# A worked example: fitting a nanobody to the SRP19 protein of Thermoprotei

The target is the 19 kDa protein of the signal recognition particle from Thermoprotei, and the binder is a nanobody. The effects described here come from a structural model; they are plausible, but no experiment has checked them.

Target sequence: MGGSKRVVVVWPQYLDLTLPRRLGRKLPKNYSVAKPTLDELVSACKELKLECVAERDAKYCRTWYLGGSGRIIIHVSDDVRKLDLLKALSNKIRELRAMSSRSLPRSER

Starting nanobody sequence: QVQLVESGGGLVQAGGSLRLSCAASGFTISGLYMAWYRQAPGKEREWVAAILGSGSSTKYADSVKGRFTISRDNAKNTVYLQMNSLKPEDTAVYYCYVLIRGSYWGQGTQVTVSA

Predicted complex (target, then binder):
């Protein structure tokens, strides 16, 4: 792409509506999803056509005592704001969850 | 209410160009993931191009890379698809897409490329 690239680390806790901000949530609750999983983040990243790598053994520092969640490493251009990226990931997870429970208008009929 | 309205489709000869527009209303497009999809007769809807951020983070399907350019104008709340070197295989209904708490689609605009 045309601009400089940078790396953004995204933890599932960033999008988790069940966590308070002090435990890592970065989005307002109305943009968050309940207990997002690493696999959901990976699927969302692929659907958004982003370059990402999963680190499945990673433990988030504020919730390590609850077990490891993993994280994803995303390569984006410098013009992508982290908040916009997190919103896109969270919204895509919400869409993917809805797809598992009903028909989509695109290609599933 | 979220609304996307595509325009700029039409009939064009192979090798020609078209510029599609997607005017958004009911929300501000700045920073959102937006994309173009297309659906040819008898085929599944396929992703064509996407944009995230202010304009440098764009992605294209292999079949259109180098020929199509997605862009956005935040002041006009509009996303564009510049289509150059058009081929008959590009004939499809083109849909604008936004991801904002759910997926929203425009009604589509027909692009027909004659041999």
């Amino acid at each position: 792409m045309g601009g400089s690239k940078r790396v953004v680390v995204v933890w599932p806790q960033y999008l988790d509506l069940t966590l308070p901000r002090r435990l890592g949530r970065k989005l307002p609750k109305n943009y968050s999803v309940a207990k997002p999983t690493l696999d959901e983040l990976v699927s969302a990243c692929k659907e958004l056509k982003l370059e990402c790598v999963a680190e499945r053994d990673a433990k988030y520092c504020r919730t390590w005592y609850l077990g490891g969640s993993g994280r994803i490493i995303i390569h984006v251009s410098d013009d992508v704001r982290k908040l916009d990226l997190l919103k896109a990931l969270s919204n895509k997870i919400r869409e993917l969850r809805a797809m598992s429970s009903r028909s989509l208008p695109r290609s599933e009929r | 209410q979220v609304q996307l309205v595509e325009s700029g489709g039409g009939l064009v000869q192979a090798g020609g160009s078209l510029r599609l527009s997607c005017a958004a209303s009911g929300f501000t497009i700045s920073g959102l993931y937006m994309a173009w999809y297309r659906q040819a007769p008898g085929k599944e809807r396929e992703w064509v191009a996407a944009i995230l951020g202010s304009g440098s983070s764009t992605k294209y399907a292999d079949s259109v890379k180098g020929r199509f350019t997605i862009s956005r104008d935040n002041a006009k709340n509009t996303v564009y698809l510049q289509m150059n070197s058009l081929k008959p295989e590009d004939t499809a209904v083109y849909y604008c897409y936004v991801l904002i708490r759910g997926s929203y689609w425009g009604q589509g605009t027909q692009v027909t490329v004659s041999a």

Residues are numbered sequentially along each chain, so the nanobody numbers do not follow an antibody scheme.

In the starting design, all three binder loops faced the target. From CDR1, Y33 lay against the target's L48, and framework residue W47 covered K49 nearby. In CDR2, L52 touched V80, while S54, G55 and S56 hydrogen bonded to D79. K59 rested on K49 but also sat near K5, a like charge. CDR3 lay along a target helix: L99 touched N91 and K92, Y97 hydrogen bonded to K92, and S103 to E95. R101 reached the backbone of N30 and, through its own backbone, bonded to N91.

Each step below applied one or more mutations to the running best, the best design found so far. A mutation was carried forward only if the new design ranked better.

1. The first mutation was I100D, in CDR3. The isoleucine made only slight contact with the target's N91. The change was predicted to be highly advantageous, and D100 entered the running best. The aspartate hydrogen bonded to Y31 of the target. A likely reason is that a polar, charged side chain could form a bond there that a greasy one could not.

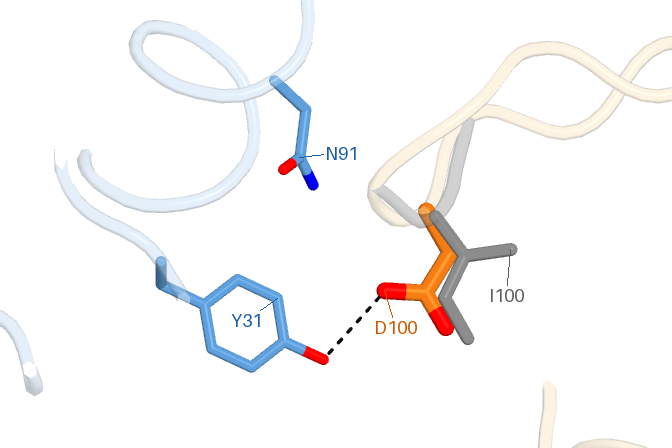
The I100D mutation with target residues Y31 and N91; the old side chain is gray, the new one orange and the target's residues blue. Throughout, dashed lines are the polar contacts of just the one model drawn; some don't hold up in repeat predictions, and the text doesn't count them.

2. Next came G31K, in CDR1, where the glycine lightly touched the target's D84. The mutation was predicted to diminish binding severely, so G31 stayed. K31 lay against D84, an opposite charge, but also came close to R81, a like one. Repulsion from R81 may have outweighed the attraction to D84.

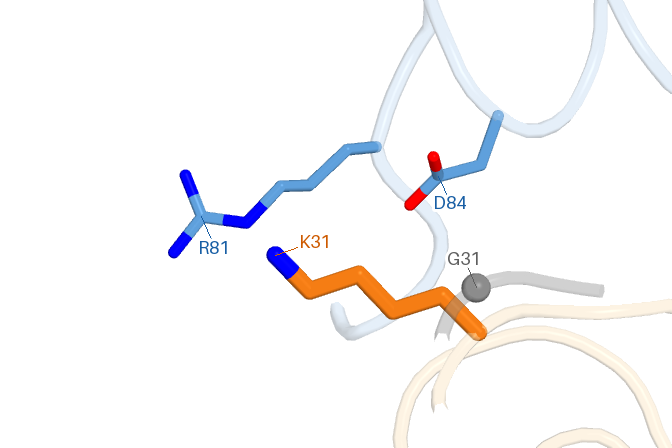
The G31K mutation near target residues R81 and D84.

3. S103A altered the end of CDR3, where the serine hydrogen bonded to the target's E95. It was predicted to be tolerated, ranking about level with the running best, which kept its serine. A103 still touched E95 but had no side-chain hydroxyl to bond with it. The lost hydrogen bond was therefore probably worth little.

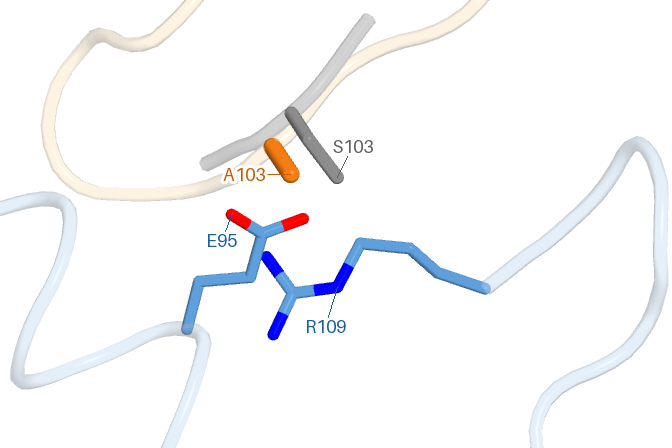
The S103A mutation with target residues E95 and R109.

4. Y33A cut back a central CDR1 side chain. In the running best, Y33 lay against L48 and hydrogen bonded to that residue's backbone. The design ranked far worse, and Y33 was kept. The model could not place this variant with confidence, so its contacts cannot be read. The loss of the large aromatic side chain is the probable cause.

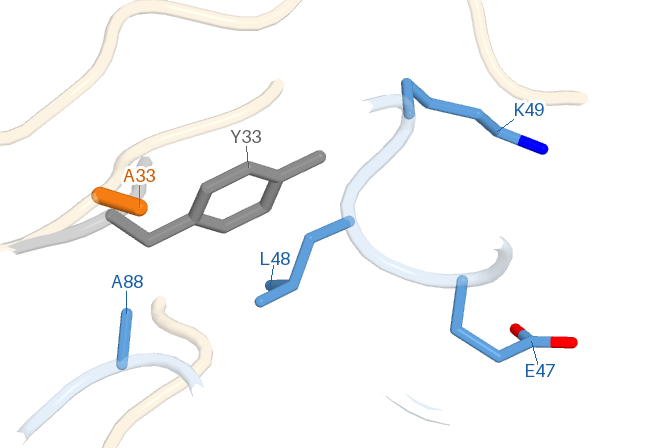
The Y33A mutation, laid onto the earlier design's pose, with target residues E47, L48, K49 and A88.

5. L52Y put an aromatic residue into CDR2 in place of a leucine that touched V80. Binding was predicted to diminish greatly, and L52 remained. Y52 met L50 instead of V80, and the backbone hydrogen bonds from S54 and G55 to D79 disappeared. Losing those neighboring bonds may explain much of the drop.

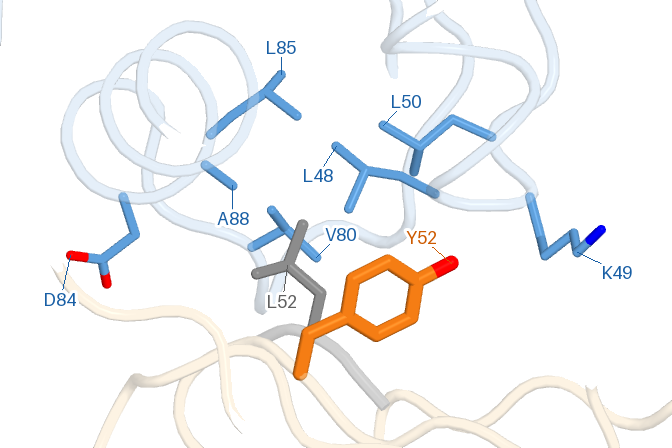
The L52Y mutation with target residues L48, K49, L50, V80, D84, L85 and A88.

6. D100V returned a greasy side chain to the position changed in step 1, removing the aspartate that hydrogen bonded to Y31. This was predicted to be severely damaging, and D100 stayed. V100 had only slight contact with N91, and R101 lost its backbone hydrogen bond to the same residue. Valine cannot form a side-chain hydrogen bond, which probably contributed.

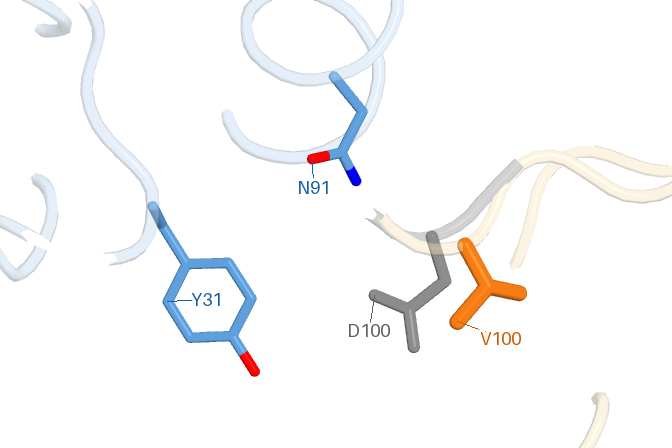
The D100V mutation with target residues Y31 and N91.

7. G53D added an acidic side chain to CDR2, where the glycine grazed D79 and V80. The result ranked far worse, leaving G53 in place. D53 sat close to the target's D84, and the backbone hydrogen bonds from S54 and G55 to D79 were lost. Repulsion between the two acids is a reasonable explanation.

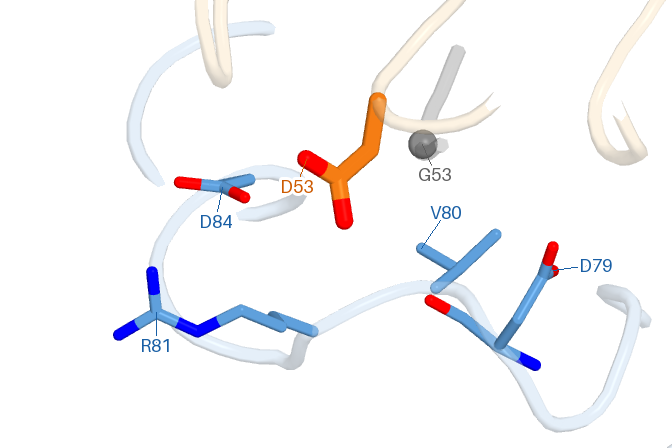
The G53D mutation with target residues D79, V80, R81 and D84.

8. L99Q exchanged a greasy CDR3 residue for a polar one of similar length. L99 had covered N91 and K92. The mutation was predicted to diminish binding, and L99 was retained. Q99 kept its contact with N91 but not with K92, while R101 gained a backbone hydrogen bond to R94. That gain did not make up for the change, perhaps because the polar side chain gave up greasy contact.

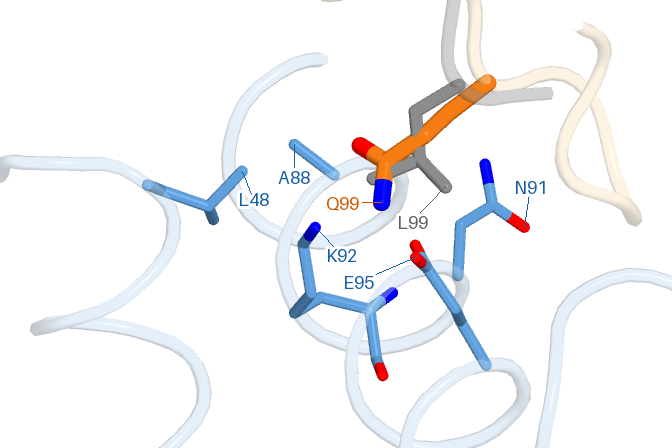
The L99Q mutation with target residues L48, A88, N91, K92 and E95.

9. G53S revisited the glycine that grazed D79 and V80, this time with a small, uncharged side chain. It too was predicted to be severely damaging, and the glycine stayed. The variant had no dependable placement, so no new contacts can be described. Charge cannot be the cause here; even a small side chain may be too much at this position.

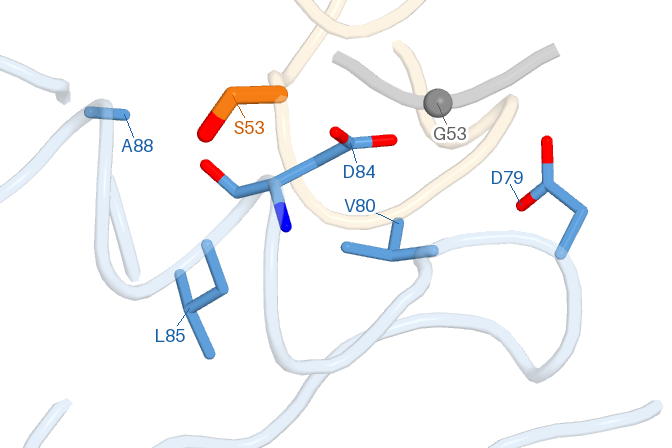
The G53S mutation, laid onto the earlier design's pose, with target residues D79, V80, D84, L85 and A88.

10. Y33K replaced the CDR1 tyrosine, with its contact to L48 and hydrogen bond to the L48 backbone, by a long, charged side chain. The variant ranked far worse, and Y33 was kept. Again the model gave no reliable position. Lysine has length but no aromatic ring, which suggests that reach alone was not enough.

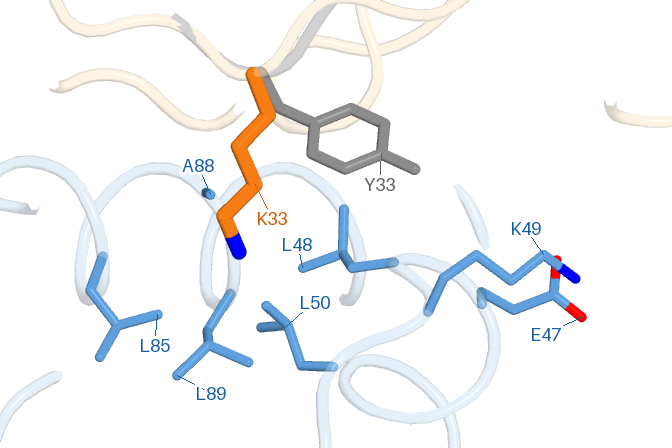
The Y33K mutation, laid onto the earlier design's pose, with target residues E47, L48, K49, L50, L85, A88 and L89.

11. L52D/S56M changed two CDR2 residues together. L52 touched V80; S56 touched D79 and hydrogen bonded to it through both backbone and side chain. The pair was predicted to be severely damaging, and neither mutation was carried forward. The binding pose was too uncertain to interpret. An acid near D79 and D84 could be unfavorable, but this step cannot separate the two effects.

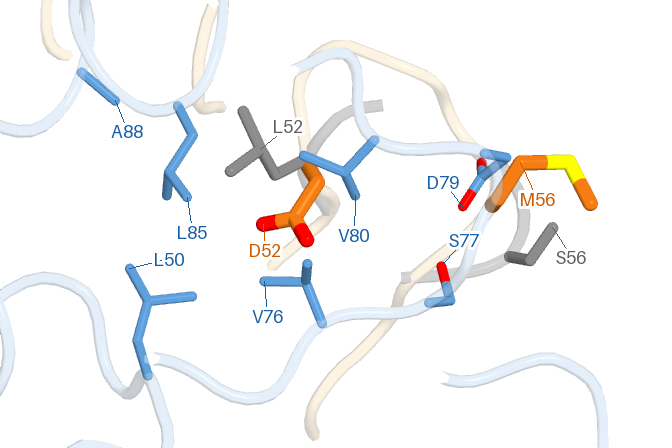
The L52D/S56M mutations, laid onto the earlier design's pose, with target residues L50, V76, S77, D79, V80, L85 and A88.

12. D100E/R101L altered adjacent CDR3 residues. D100 hydrogen bonded to Y31, while R101 rested on Y31 and bonded to N91 through its backbone. The double mutant ranked far worse, so both original residues stayed. With no trustworthy pose, the contacts offer no explanation, and the blame cannot be divided between the longer acid and the loss of the arginine's charge.

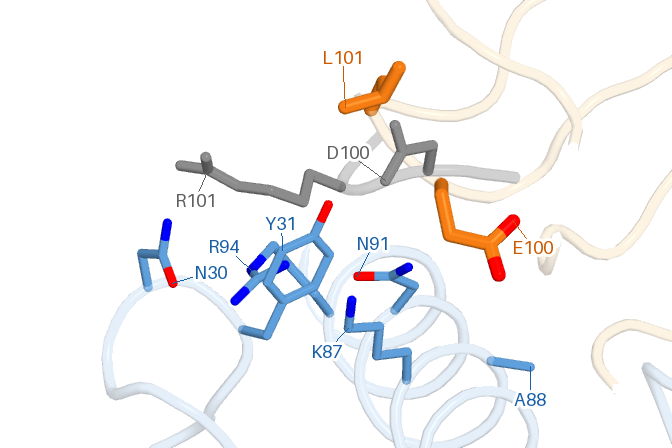
The D100E/R101L mutations, laid onto the earlier design's pose, with target residues N30, Y31, K87, A88, N91 and R94.

13. D100T tested a small, uncharged polar residue in place of the aspartate bonded to Y31. It was predicted to be damaging, though less so than D100V, and D100 remained. T100 made a backbone hydrogen bond to N91 while R101 lost its own, and the bond to Y31 was gone. Polarity without the negative charge appears to have been insufficient.

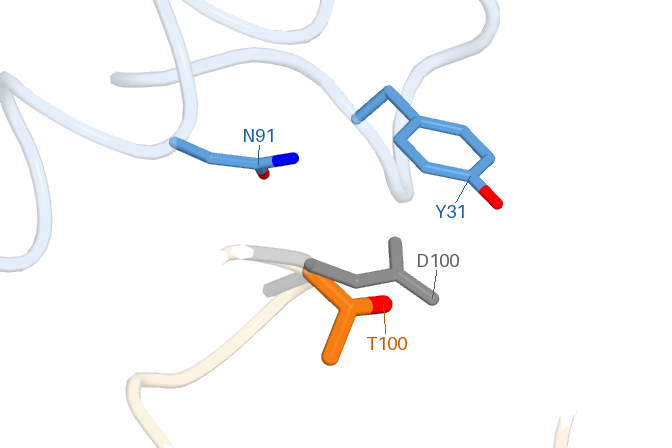
The D100T mutation with target residues Y31 and N91.

14. R101G stripped away the arginine side chain, which lay against Y31; the residue's backbone also hydrogen bonded to N91. Binding was predicted to diminish greatly, and R101 was retained. G101 kept the backbone bond but not the contact with Y31. The side chain itself therefore probably mattered.

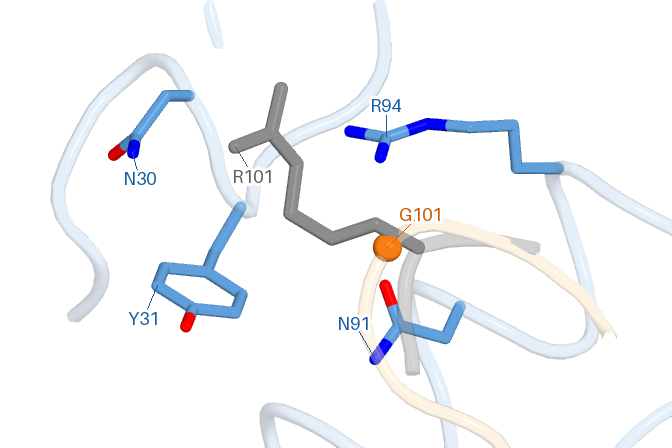
The R101G mutation with target residues N30, Y31, N91 and R94.

15. S56I placed a greasy side chain where the serine touched D79 and hydrogen bonded to it through backbone and side chain. The change was predicted to be tolerated, with no real shift in rank, and the running best kept S56. I56 preserved the backbone bond and the contact, and S57 added a backbone bond to D79. These may have offset the lost side-chain bond.

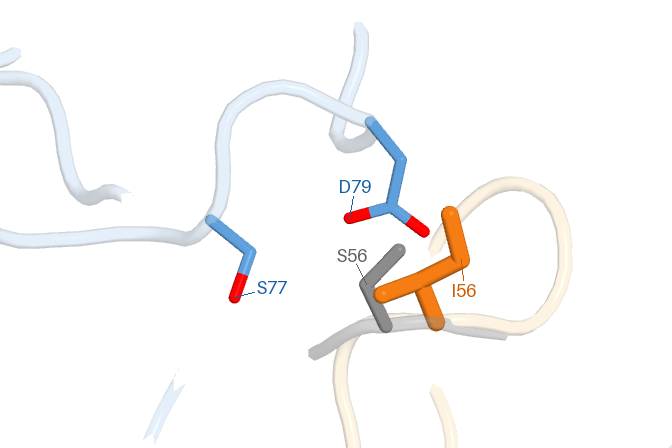
The S56I mutation with target residues S77 and D79.

16. Y33W exchanged one aromatic residue for a larger one at the CDR1 position that touched L48 and bonded to its backbone. The mutation was predicted to boost binding, and W33 joined the running best. Both contacts with L48 were kept, and R101 gained a hydrogen bond to Y31. The larger aromatic surface may have helped.

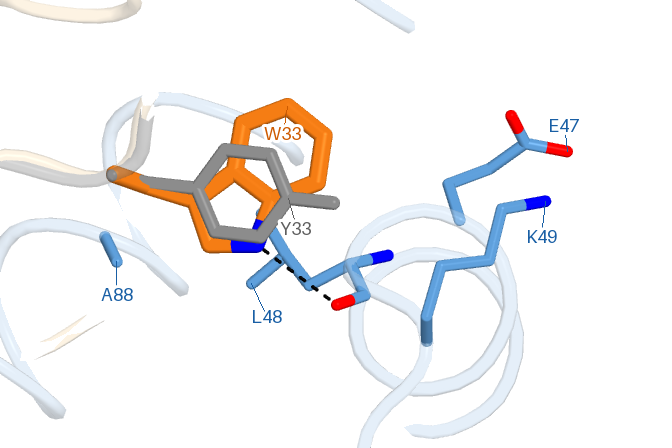
The Y33W mutation with target residues E47, L48, K49 and A88.

17. W33I/S103R combined a change at the new tryptophan, which held the same L48 contacts, with one at S103, which hydrogen bonded to E95. The pair ranked far worse, and both residues were left as they were. The model settled on no clear pose. Loss of the aromatic ring would fit the other results at position 33, but the arginine's share is unknown.

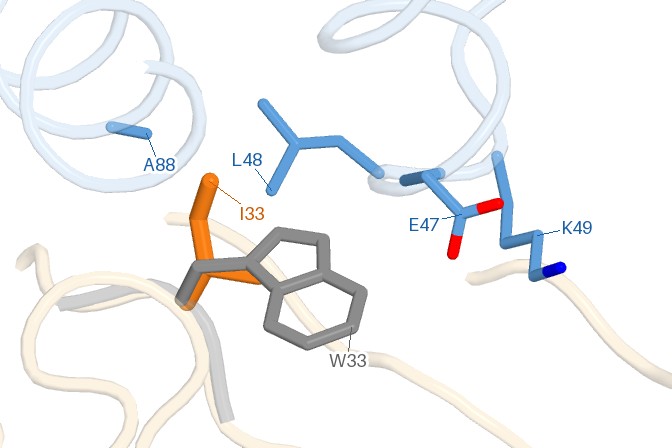
The W33I mutation, laid onto the earlier design's pose, with target residues E47, L48, K49 and A88.

18. M34A/L52F paired a CDR1 residue that had no steady contact with the target and a CDR2 leucine that touched V80 and L85. Together they were predicted to be advantageous, and both were carried forward. F52 touched V80, D84, L85 and A88; L99 also reached A88, and S54 gained a further backbone bond with D79. D100 exchanged its bond to Y31 for a backbone bond to N91, while R101 lost its hydrogen bonds to both residues. The wider greasy contact of F52 is a likely benefit, though the effect of M34A was not isolated.

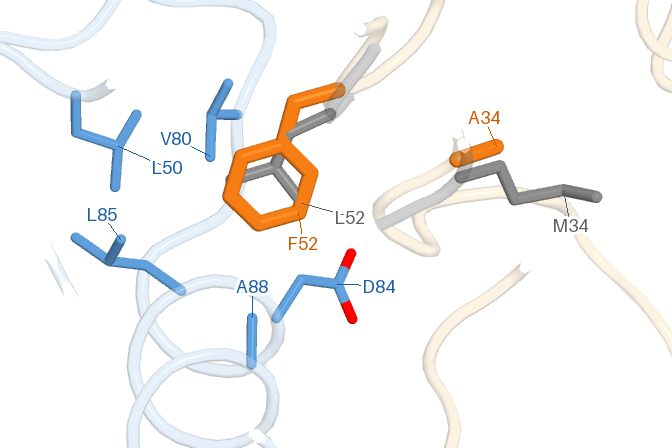
The M34A/L52F mutations with target residues L50, V80, D84, L85 and A88.

The overall best design is the one from step 18, carrying Y33W, M34A, L52F and I100D. It ranked far better than the starting design.

Final nanobody sequence: QVQLVESGGGLVQAGGSLRLSCAASGFTISGLWAAWYRQAPGKEREWVAAIFGSGSSTKYADSVKGRFTISRDNAKNTVYLQMNSLKPEDTAVYYCYVLDRGSYWGQGTQVTVSA

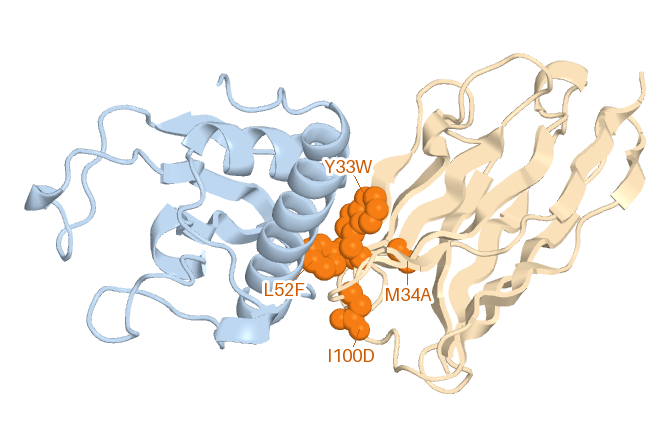
The whole final complex, with the target pale blue, the binder pale orange and the side chains that differ from the start shown as orange spheres.

What this target wants from a binder, as far as the predictions go, is a mix of greasy, aromatic and polar contacts, each in its place. At position 33, they favor a large aromatic residue against L48, with tryptophan ahead of tyrosine; alanine and lysine fared badly. At position 52, they favor a greasy side chain facing V80 and L85. Phenylalanine looked best, but only alongside M34A, while tyrosine was damaging despite its similar size. Its added hydroxyl may be unwelcome there.

Position 53 is best left as glycine, since both serine and aspartate were severely damaging. Its neighbors S54, G55 and S56 hold D79 by hydrogen bonds, largely through their backbones, which may be why isoleucine was tolerated at position 56.

In CDR3, leucine at position 99 was preferred to glutamine. Aspartate at position 100 outranked isoleucine, valine and threonine, yet its side-chain bond to Y31 was absent from the final design, so that bond cannot be the whole explanation. The arginine side chain at position 101 appears important, probably through its contact with Y31. Position 103 is more forgiving, at least of alanine.

The predictions advise against adding a positive charge at position 31, near R81, or a negative one at position 53, near D84. They also caution against trimming the aromatic residue at position 33 or filling the space left by G53.